# Tuning a minibinder against RatA

The starting design is an 88-residue helical minibinder that sits against a helix and a neighbouring strand and loop of the ribosome association toxin RatA from Vibrio cholerae serotype O1. All structures and binding effects here are computed, not measured.

Target: MKQVSRSALVSFSAEQMFHLVNDVARYPEFLPGCSGSCVLEQSEAHMVASVDVSKAGISKTFTTSNQLTPGVSIAMSLVDGPFKTLRGGWFFTPLDEAACKVELRLEFEFSSKMIELAFGKIFNELTSNMVNAFTRRAKQVYGE

Starting design: SLSQEEEDELFLAELKAEVRAVMEEEGEKIREMKRNGESEAAIQEILDEFAIMAGLKPNAPKNVGLGSEEVKRIFKEAYLKLLEIVNQ

Structure prediction before any mutation:
């Protein structure tokens, strides 16, 4: 079982950061290692989305089912991908009306040892950098 | 800072070294399995993991084993070395 836990304090509201993270269709514009994305289903409380991750000629797609609590959390579960298991989510904790803590927590196991060898470093790099990537994106979208 | 091409080259070099290390571990495991009289099917399962990544198994699940030709060659080299061990 592998784990990722990353967080940042940002000068943007929990609602702003939730919206930014939930905008999966725009991930290829700014997220290093993301070569594509697709929103397959979407409602106020639920989303099914896929993310394409690529590096050095390795390309993998994973799809998650996301339970949405607007401005609060995005709970993720695995639909399909190079994993035996993947679960976790994003959490947005208000510090005040214009600031929050953004947190990514994931637990996962790759589908095989060979997939872990070929893809594990790529996925770890992506997920370790996601919070910082969203922080930078927030400045582009919401800041001056 | 490194260019994307330089980062990819370092990644592939590191991947190649890691695949070789795992192949050597699996090779020793296969030698032990043969000494213990374990089944050919158990040994084939080990080989198949490398073969899938090398692109040598046409019926592999879609979410496994697909990469660039260079990545496939890395795994193919390891697969062929494991076959040598199996045939000893």
């Amino acid at each position: 079982m592998k784990q990722v836990s990353r967080s940042a304090l940002v000068s943007f509201s929990a609602e702003q950061m939730f919206h930014l993270v939930n905008d999966v269709a725009r991930y290829p514009e700014f997220l290093p290692g993301c070569s594509g994305s697709c929103v397959l289903e979407q409602s106020e409380a639920h989303m099914v989305a896929s993310v394409d991750v690529s590096k050095a000629g390795i390309s993998k797609t994973f799809t998650t089912s996301n339970q949405l609590t607007p401005g609060v959390s995005i709970a993720m579960s695995l639909v399909d991908g190079p994993f035996k298991t993947l679960r976790g989510g994003w959490f947005f904790t208000p510090l005040d009306e214009a600031a929050c803590k953004v947190e990514l927590r994931l637990e996962f196991e790759f589908s095989s040892k060979m997939i872990e060898l070929a893809f594990g470093k790529i996925f770890n790099e992506l997920t370790s950098n996601m919070v910082n990537a969203f922080t930078r994106r927030a400045k582009q979208v919401y800041g001056e | 800072s490194l260019s994307q091409e330089e980062e990819d080259e370092l990644f592939l070099a590191e991947l190649k070294a890691e695949v070789r290390a795992v192949m050597e571990e699996e090779g020793e495991k296969i030698r032990e399995m043969k000494r213990n009289g374990e089944s050919e099917a158990a040994i084939q399962e080990i080989l198949d993991e490398f073969a899938i990544m090398a692109g040598l198994k046409p019926n592999a699940p879609k979410n496994v084993g697909l990469g660039s030709e260079e990545v496939k060659r890395i795994f193919k080299e390891a697969y062929l070395k494991l076959l040598e061990i199996v045939n000893q």

Binder helices 1, 2 and 4 cover a hydrophobic patch that includes target Ile58, Met114 and Leu117. Binder Glu14 and Glu18 pair with target Lys121, while the stretch from binder Asn63 to Ser68 follows target residues 57–60.

## Round 1

Binder Glu69, in helix 4, has no stable target contact. Does E69P retain, exceed or fall short of the starting design's binding?

Prediction: Retains it. Proline makes no lasting contact either, and the start remains the baseline, which changes only when a variant improves on it.

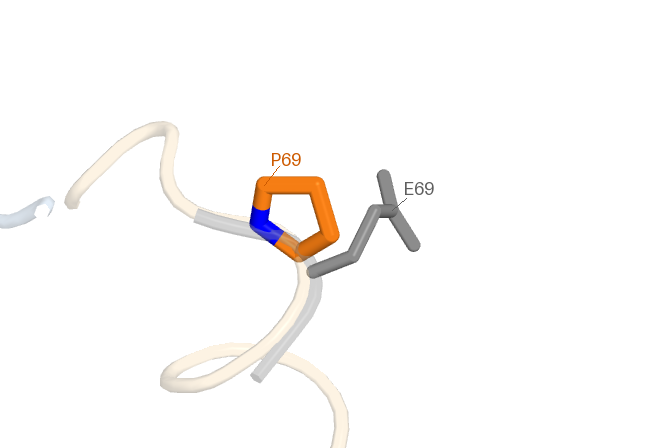
E69P, with the old side chain gray and the new orange; target residues, blue in close-ups, are too distant to appear. Only one of the repeated predictions is pictured each time, with dashes for its possible hydrogen bonds; the description keeps to bonds found in a majority of the models.

## Round 2

Binder Asn59, in helix 3, also lacks a steady partner. Is N59D expected to increase affinity?

Prediction: No change is expected. The added charge finds no partner on the target.

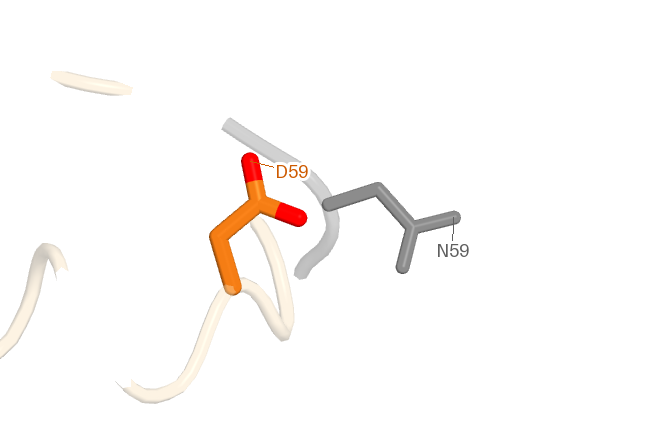
N59D, with no target residue nearby.

## Round 3

Binder Glu26 in helix 1 pairs with target Lys113, while binder loop residues Gly65 and Leu66 graze target Lys60. Is E26Y/G65E/L66D favourable or unfavourable for binding?

Prediction: Unfavourable. Tyr26 meets target Met114 and Asp66 pairs with target Lys60, but the original salt bridge and some other helix 1 contacts disappear. Those losses may outweigh the gains.

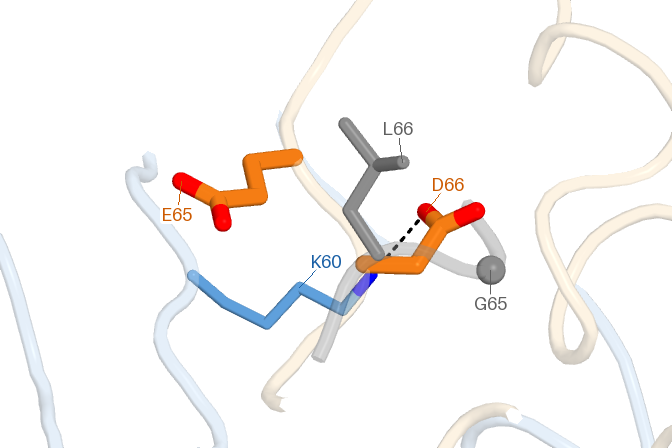
L66D and G65E beside target Lys60.

## Round 4

Binder Gln4 (helix 1) skims target Lys55, Glu26 pairs with target Lys113, and Phe50 (helix 2) covers target Met114. Does Q4D/E26Y/F50W retain, exceed or fall short of baseline binding?

Prediction: Retains it. Trp50 still covers target Met114, while Asp4 and Tyr26 make little contact. New packing against target Leu117 may offset the lost salt bridge.

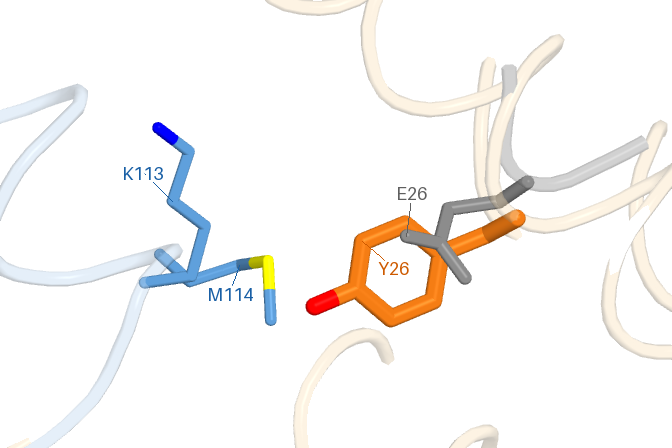
E26Y near target Lys113 and Met114.

## Round 5

In binder helix 1, Glu7 brushes target Lys55, Asp8 touches target Ala56, and Phe11 nestles between that loop and the target helix. Is E7Q/D8Y/F11Y expected to raise affinity?

Prediction: No change is expected. Tyr8 keeps the old contact, Gln7 hydrogen-bonds to target Lys55, and Tyr11 to the backbone of target Ala118. Reduced packing at position 11 may cancel these gains.

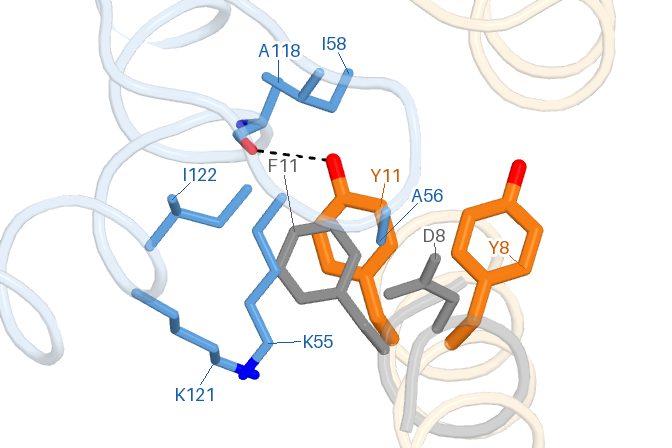
F11Y and D8Y among target Lys55, Ala56, Ile58 and Ala118.

## Round 6

Binder Phe50 and Met53 (helix 2) rest against target Met114, and Val64 (helix 3) lightly touches target Lys60 and Ile115. Is F50D/M53V/V64F favourable or unfavourable?

Prediction: Strongly unfavourable. The binder cannot be placed reliably. A charge and a shorter side chain plausibly spoil the hydrophobic cover, though the bulky Phe64 could also contribute.

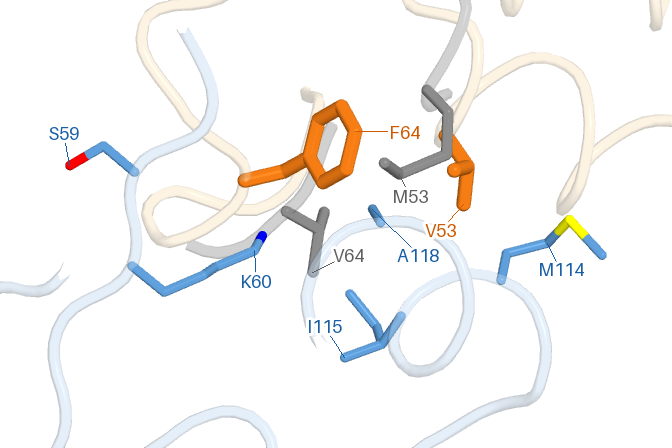
V64F and M53V near target Lys60, Met114 and Ile115, with the old binder overlaid on the new pose.

## Round 7

Binder Asn63, in helix 3, hydrogen-bonds to target Asp80 and, through backbone, to target Lys60. Does N63I retain, exceed or fall short of baseline binding?

Prediction: Retains it. Ile63 loses both bonds and only skims target residues 57–59. Contacts shift elsewhere, perhaps compensating.

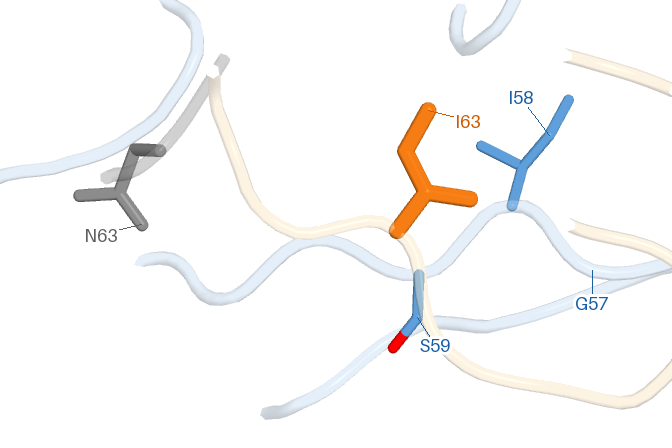
N63I near target Gly57, Ile58 and Ser59, with the old binder overlaid on the new pose.

## Round 8

Binder Phe11 fits against target Ile58 and Ile122, while Asn63 and Leu66 lie by target Lys60. Is F11W/N63Q/L66Y expected to increase affinity?

Prediction: No; a large decrease is expected. No dependable bound arrangement emerges. All three side chains grow, so crowding is possible, but no single edit can be blamed.

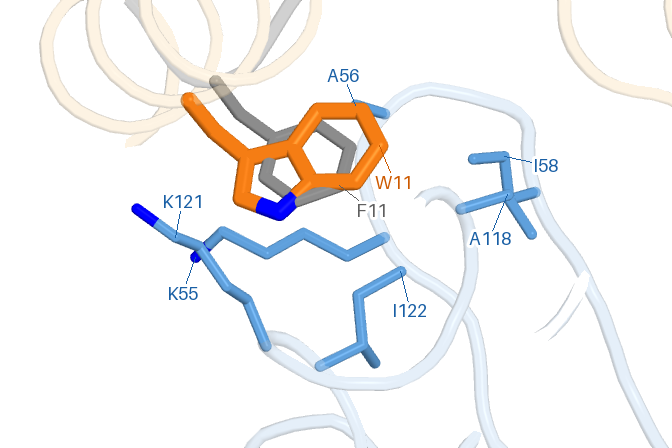
F11W among target Ala56, Ile58, Lys121 and Ile122.

## Round 9

Binder Val22 (helix 1) contacts target Lys113 and Leu117. In the binder loop, Leu66 grazes target Ser59 and Gly67 grazes target Gly57. Is V22A/L66S/G67F favourable or unfavourable?

Prediction: Favourable, and this becomes the baseline. Phe67 leans on target Ile58, Ser66 pairs backbone to backbone with target Ser59, and Ala22 makes only light contact. Better hydrophobic burial and backbone pairing probably explain the gain.

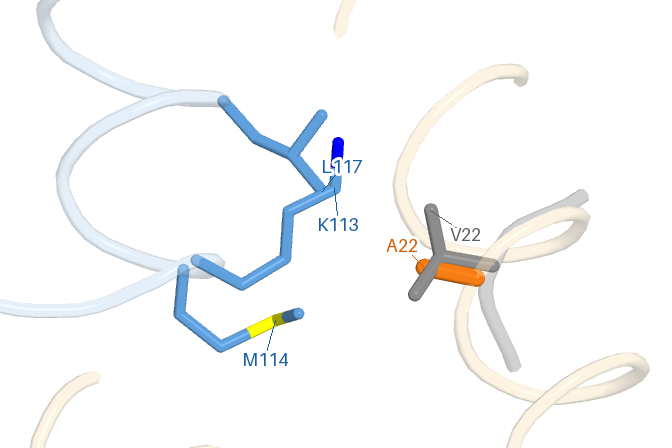
V22A near target Lys113, Met114 and Leu117.

## Round 10

Binder Glu14 (helix 1) pairs with target Lys121, Asn63 bonds to target Lys60 and Gly81, and Val71 (helix 4) touches target Ile58. Does E14D/N63Q/V71M retain, exceed or fall short of baseline binding?

Prediction: Falls short. Met71 keeps its partner, but the shorter Asp14 loses the salt bridge, and Gln63 trades the bond to target Gly81 for packing. Either loss could matter.

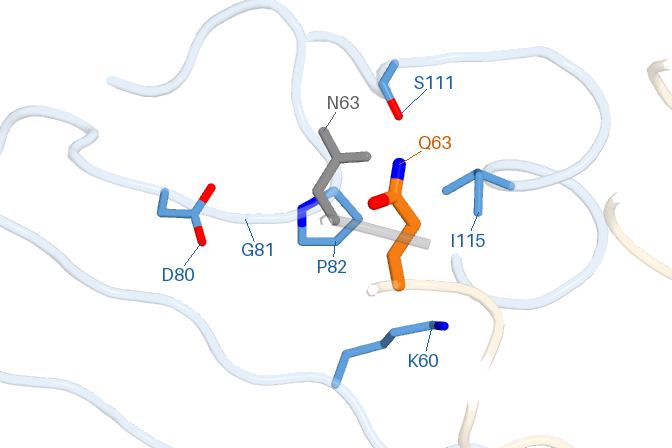
N63Q near target Lys60, Gly81, Pro82 and Ile115.

## Round 11

Binder Glu49 (helix 2) skirts target residues 112–114, Ser66 bonds to target Ser59, and Phe67 covers target Ile58. Is E49F/S66Y/F67Y expected to raise affinity?

Prediction: No; a large decrease is expected, with no trustworthy placement. Tyr66 also featured in round 8, which suggests, without proving, that a large ring fits poorly there.

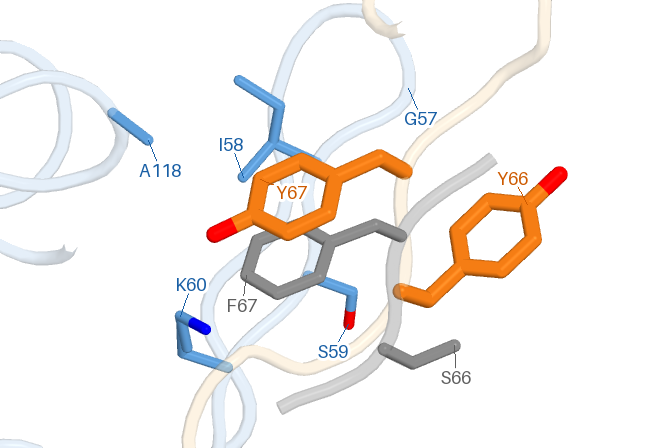
F67Y and S66Y along target Gly57 to Lys60.

## Round 12

Binder Ser1 (the chain's start) and Glu9 (helix 1) make no lasting contact, while Asn63 bonds to target Lys60 and Gly81. Is S1G/E9A/N63I favourable or unfavourable?

Prediction: Favourable, and all three edits join the baseline. Ile63 keeps only the backbone bond to target Lys60, and Gly1 and Ala9 stay off the interface. N63I alone looked neutral on the earlier baseline, and the contacts do not clearly explain this gain.

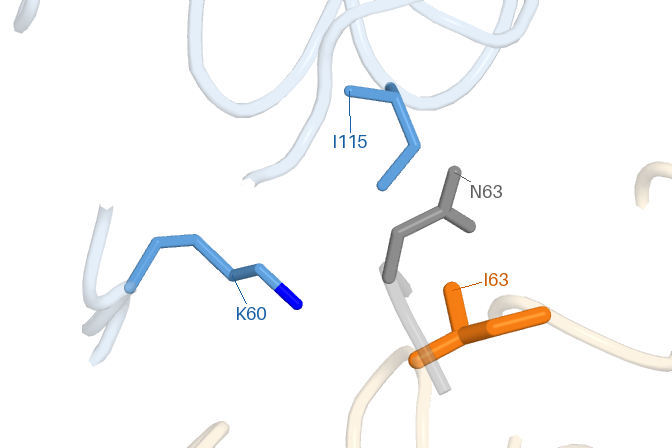
N63I near target Lys60 and Ile115, with the old binder overlaid on the new pose.

## Round 13

In binder helix 1, Glu18 pairs with target Lys121 and Val19 brushes target Leu117. Binder Phe67 lies against target Ile58 and Lys60. Does E18Q/V19I/F67G retain, exceed or fall short of baseline binding?

Prediction: Falls short. Gln18 and Ile19 meet target Leu117, and Gly67 forms a backbone bond with target Gly57. These apparently cannot replace the ring and the charge pair.

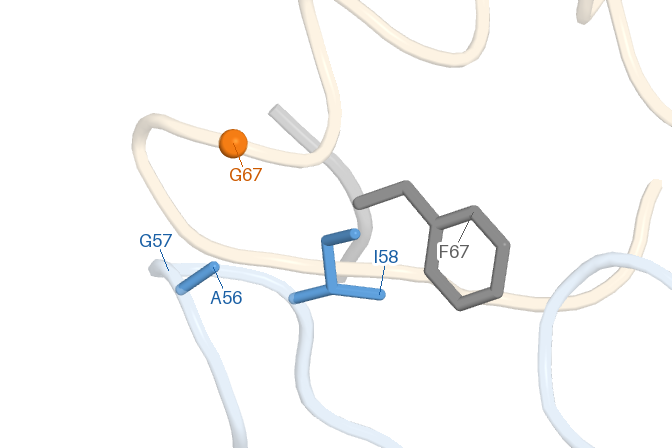
F67G near target Ala56, Gly57 and Ile58, with the old binder overlaid on the new pose.

## Round 14

Binder Ser3, ahead of helix 1, has no steady partner. Ile63 bonds to target Lys60, and Ser66 to the backbone of target Ser59. Is S3E/I63N/S66K expected to increase affinity?

Prediction: No; a decrease is probable. Glu3 stays free, Asn63 adds a bond to target Asp80, and Lys66 pairs backbones with target Ser59. Lysine may be unwelcome near the positive target Lys60.

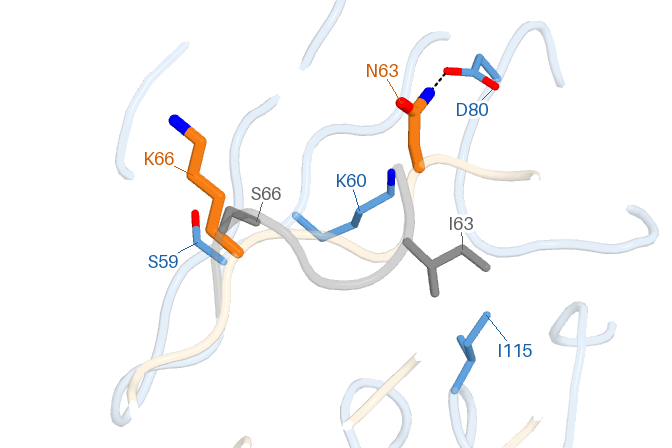
I63N and S66K near target Ser59, Lys60 and Asp80.

## Round 15

Binder Val86, in helix 4, makes no persistent target contact. Is V86A favourable or unfavourable?

Prediction: Favourable, and the edit is kept. Ala86 is also off the interface, so contacts offer no explanation.

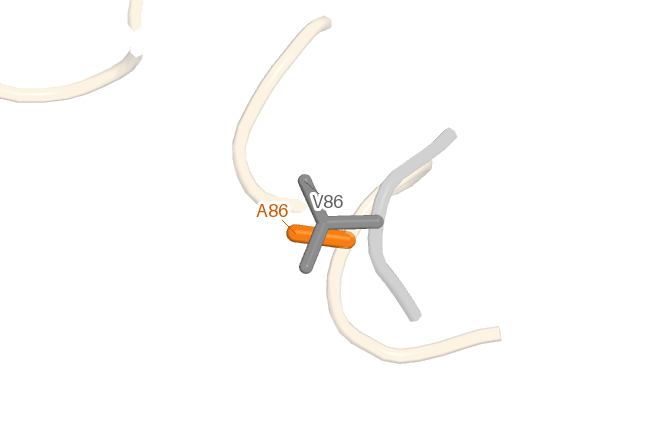
V86A, with no target residue nearby.

## What RatA wants from a binder

The best design carries S1G, E9A, V22A, N63I, L66S, G67F and V86A, and is predicted to bind far better than the start.

Final design: GLSQEEEDALFLAELKAEVRAAMEEEGEKIREMKRNGESEAAIQEILDEFAIMAGLKPNAPKIVGSFSEEVKRIFKEAYLKLLEIANQ

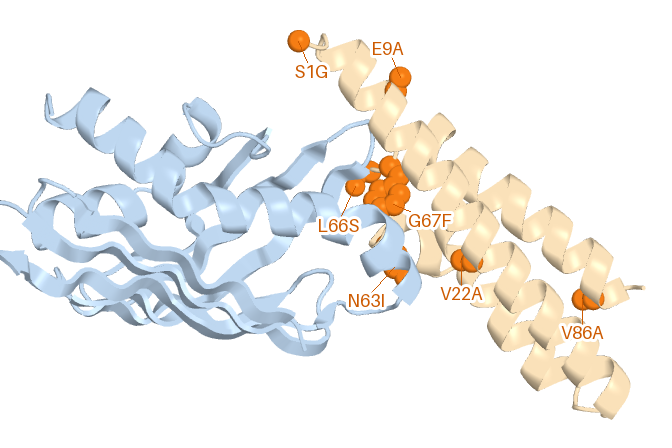
The final complex, with the target pale blue, the binder pale orange and changed side chains as orange spheres.

The predictions favour hydrophobic cover: binder Phe11, Phe67 and Val71 around target Ile58, binder Phe50 and Met53 over target Met114, and binder Leu15 and Val19 against target Leu117. They also favour glutamates at binder positions 14 and 18 to reach target Lys121, and hydrogen bonds from binder Ile63, Ser66 and Ser68 along target residues 57–60.

In the binder, Tyr11 and Trp50 appear tolerated. The predictions discourage Trp11, a shortened acid at 14, Asp50 with Val53, aromatic or charged residues at 66, and removing the ring at 67, although each warning rests on combined edits.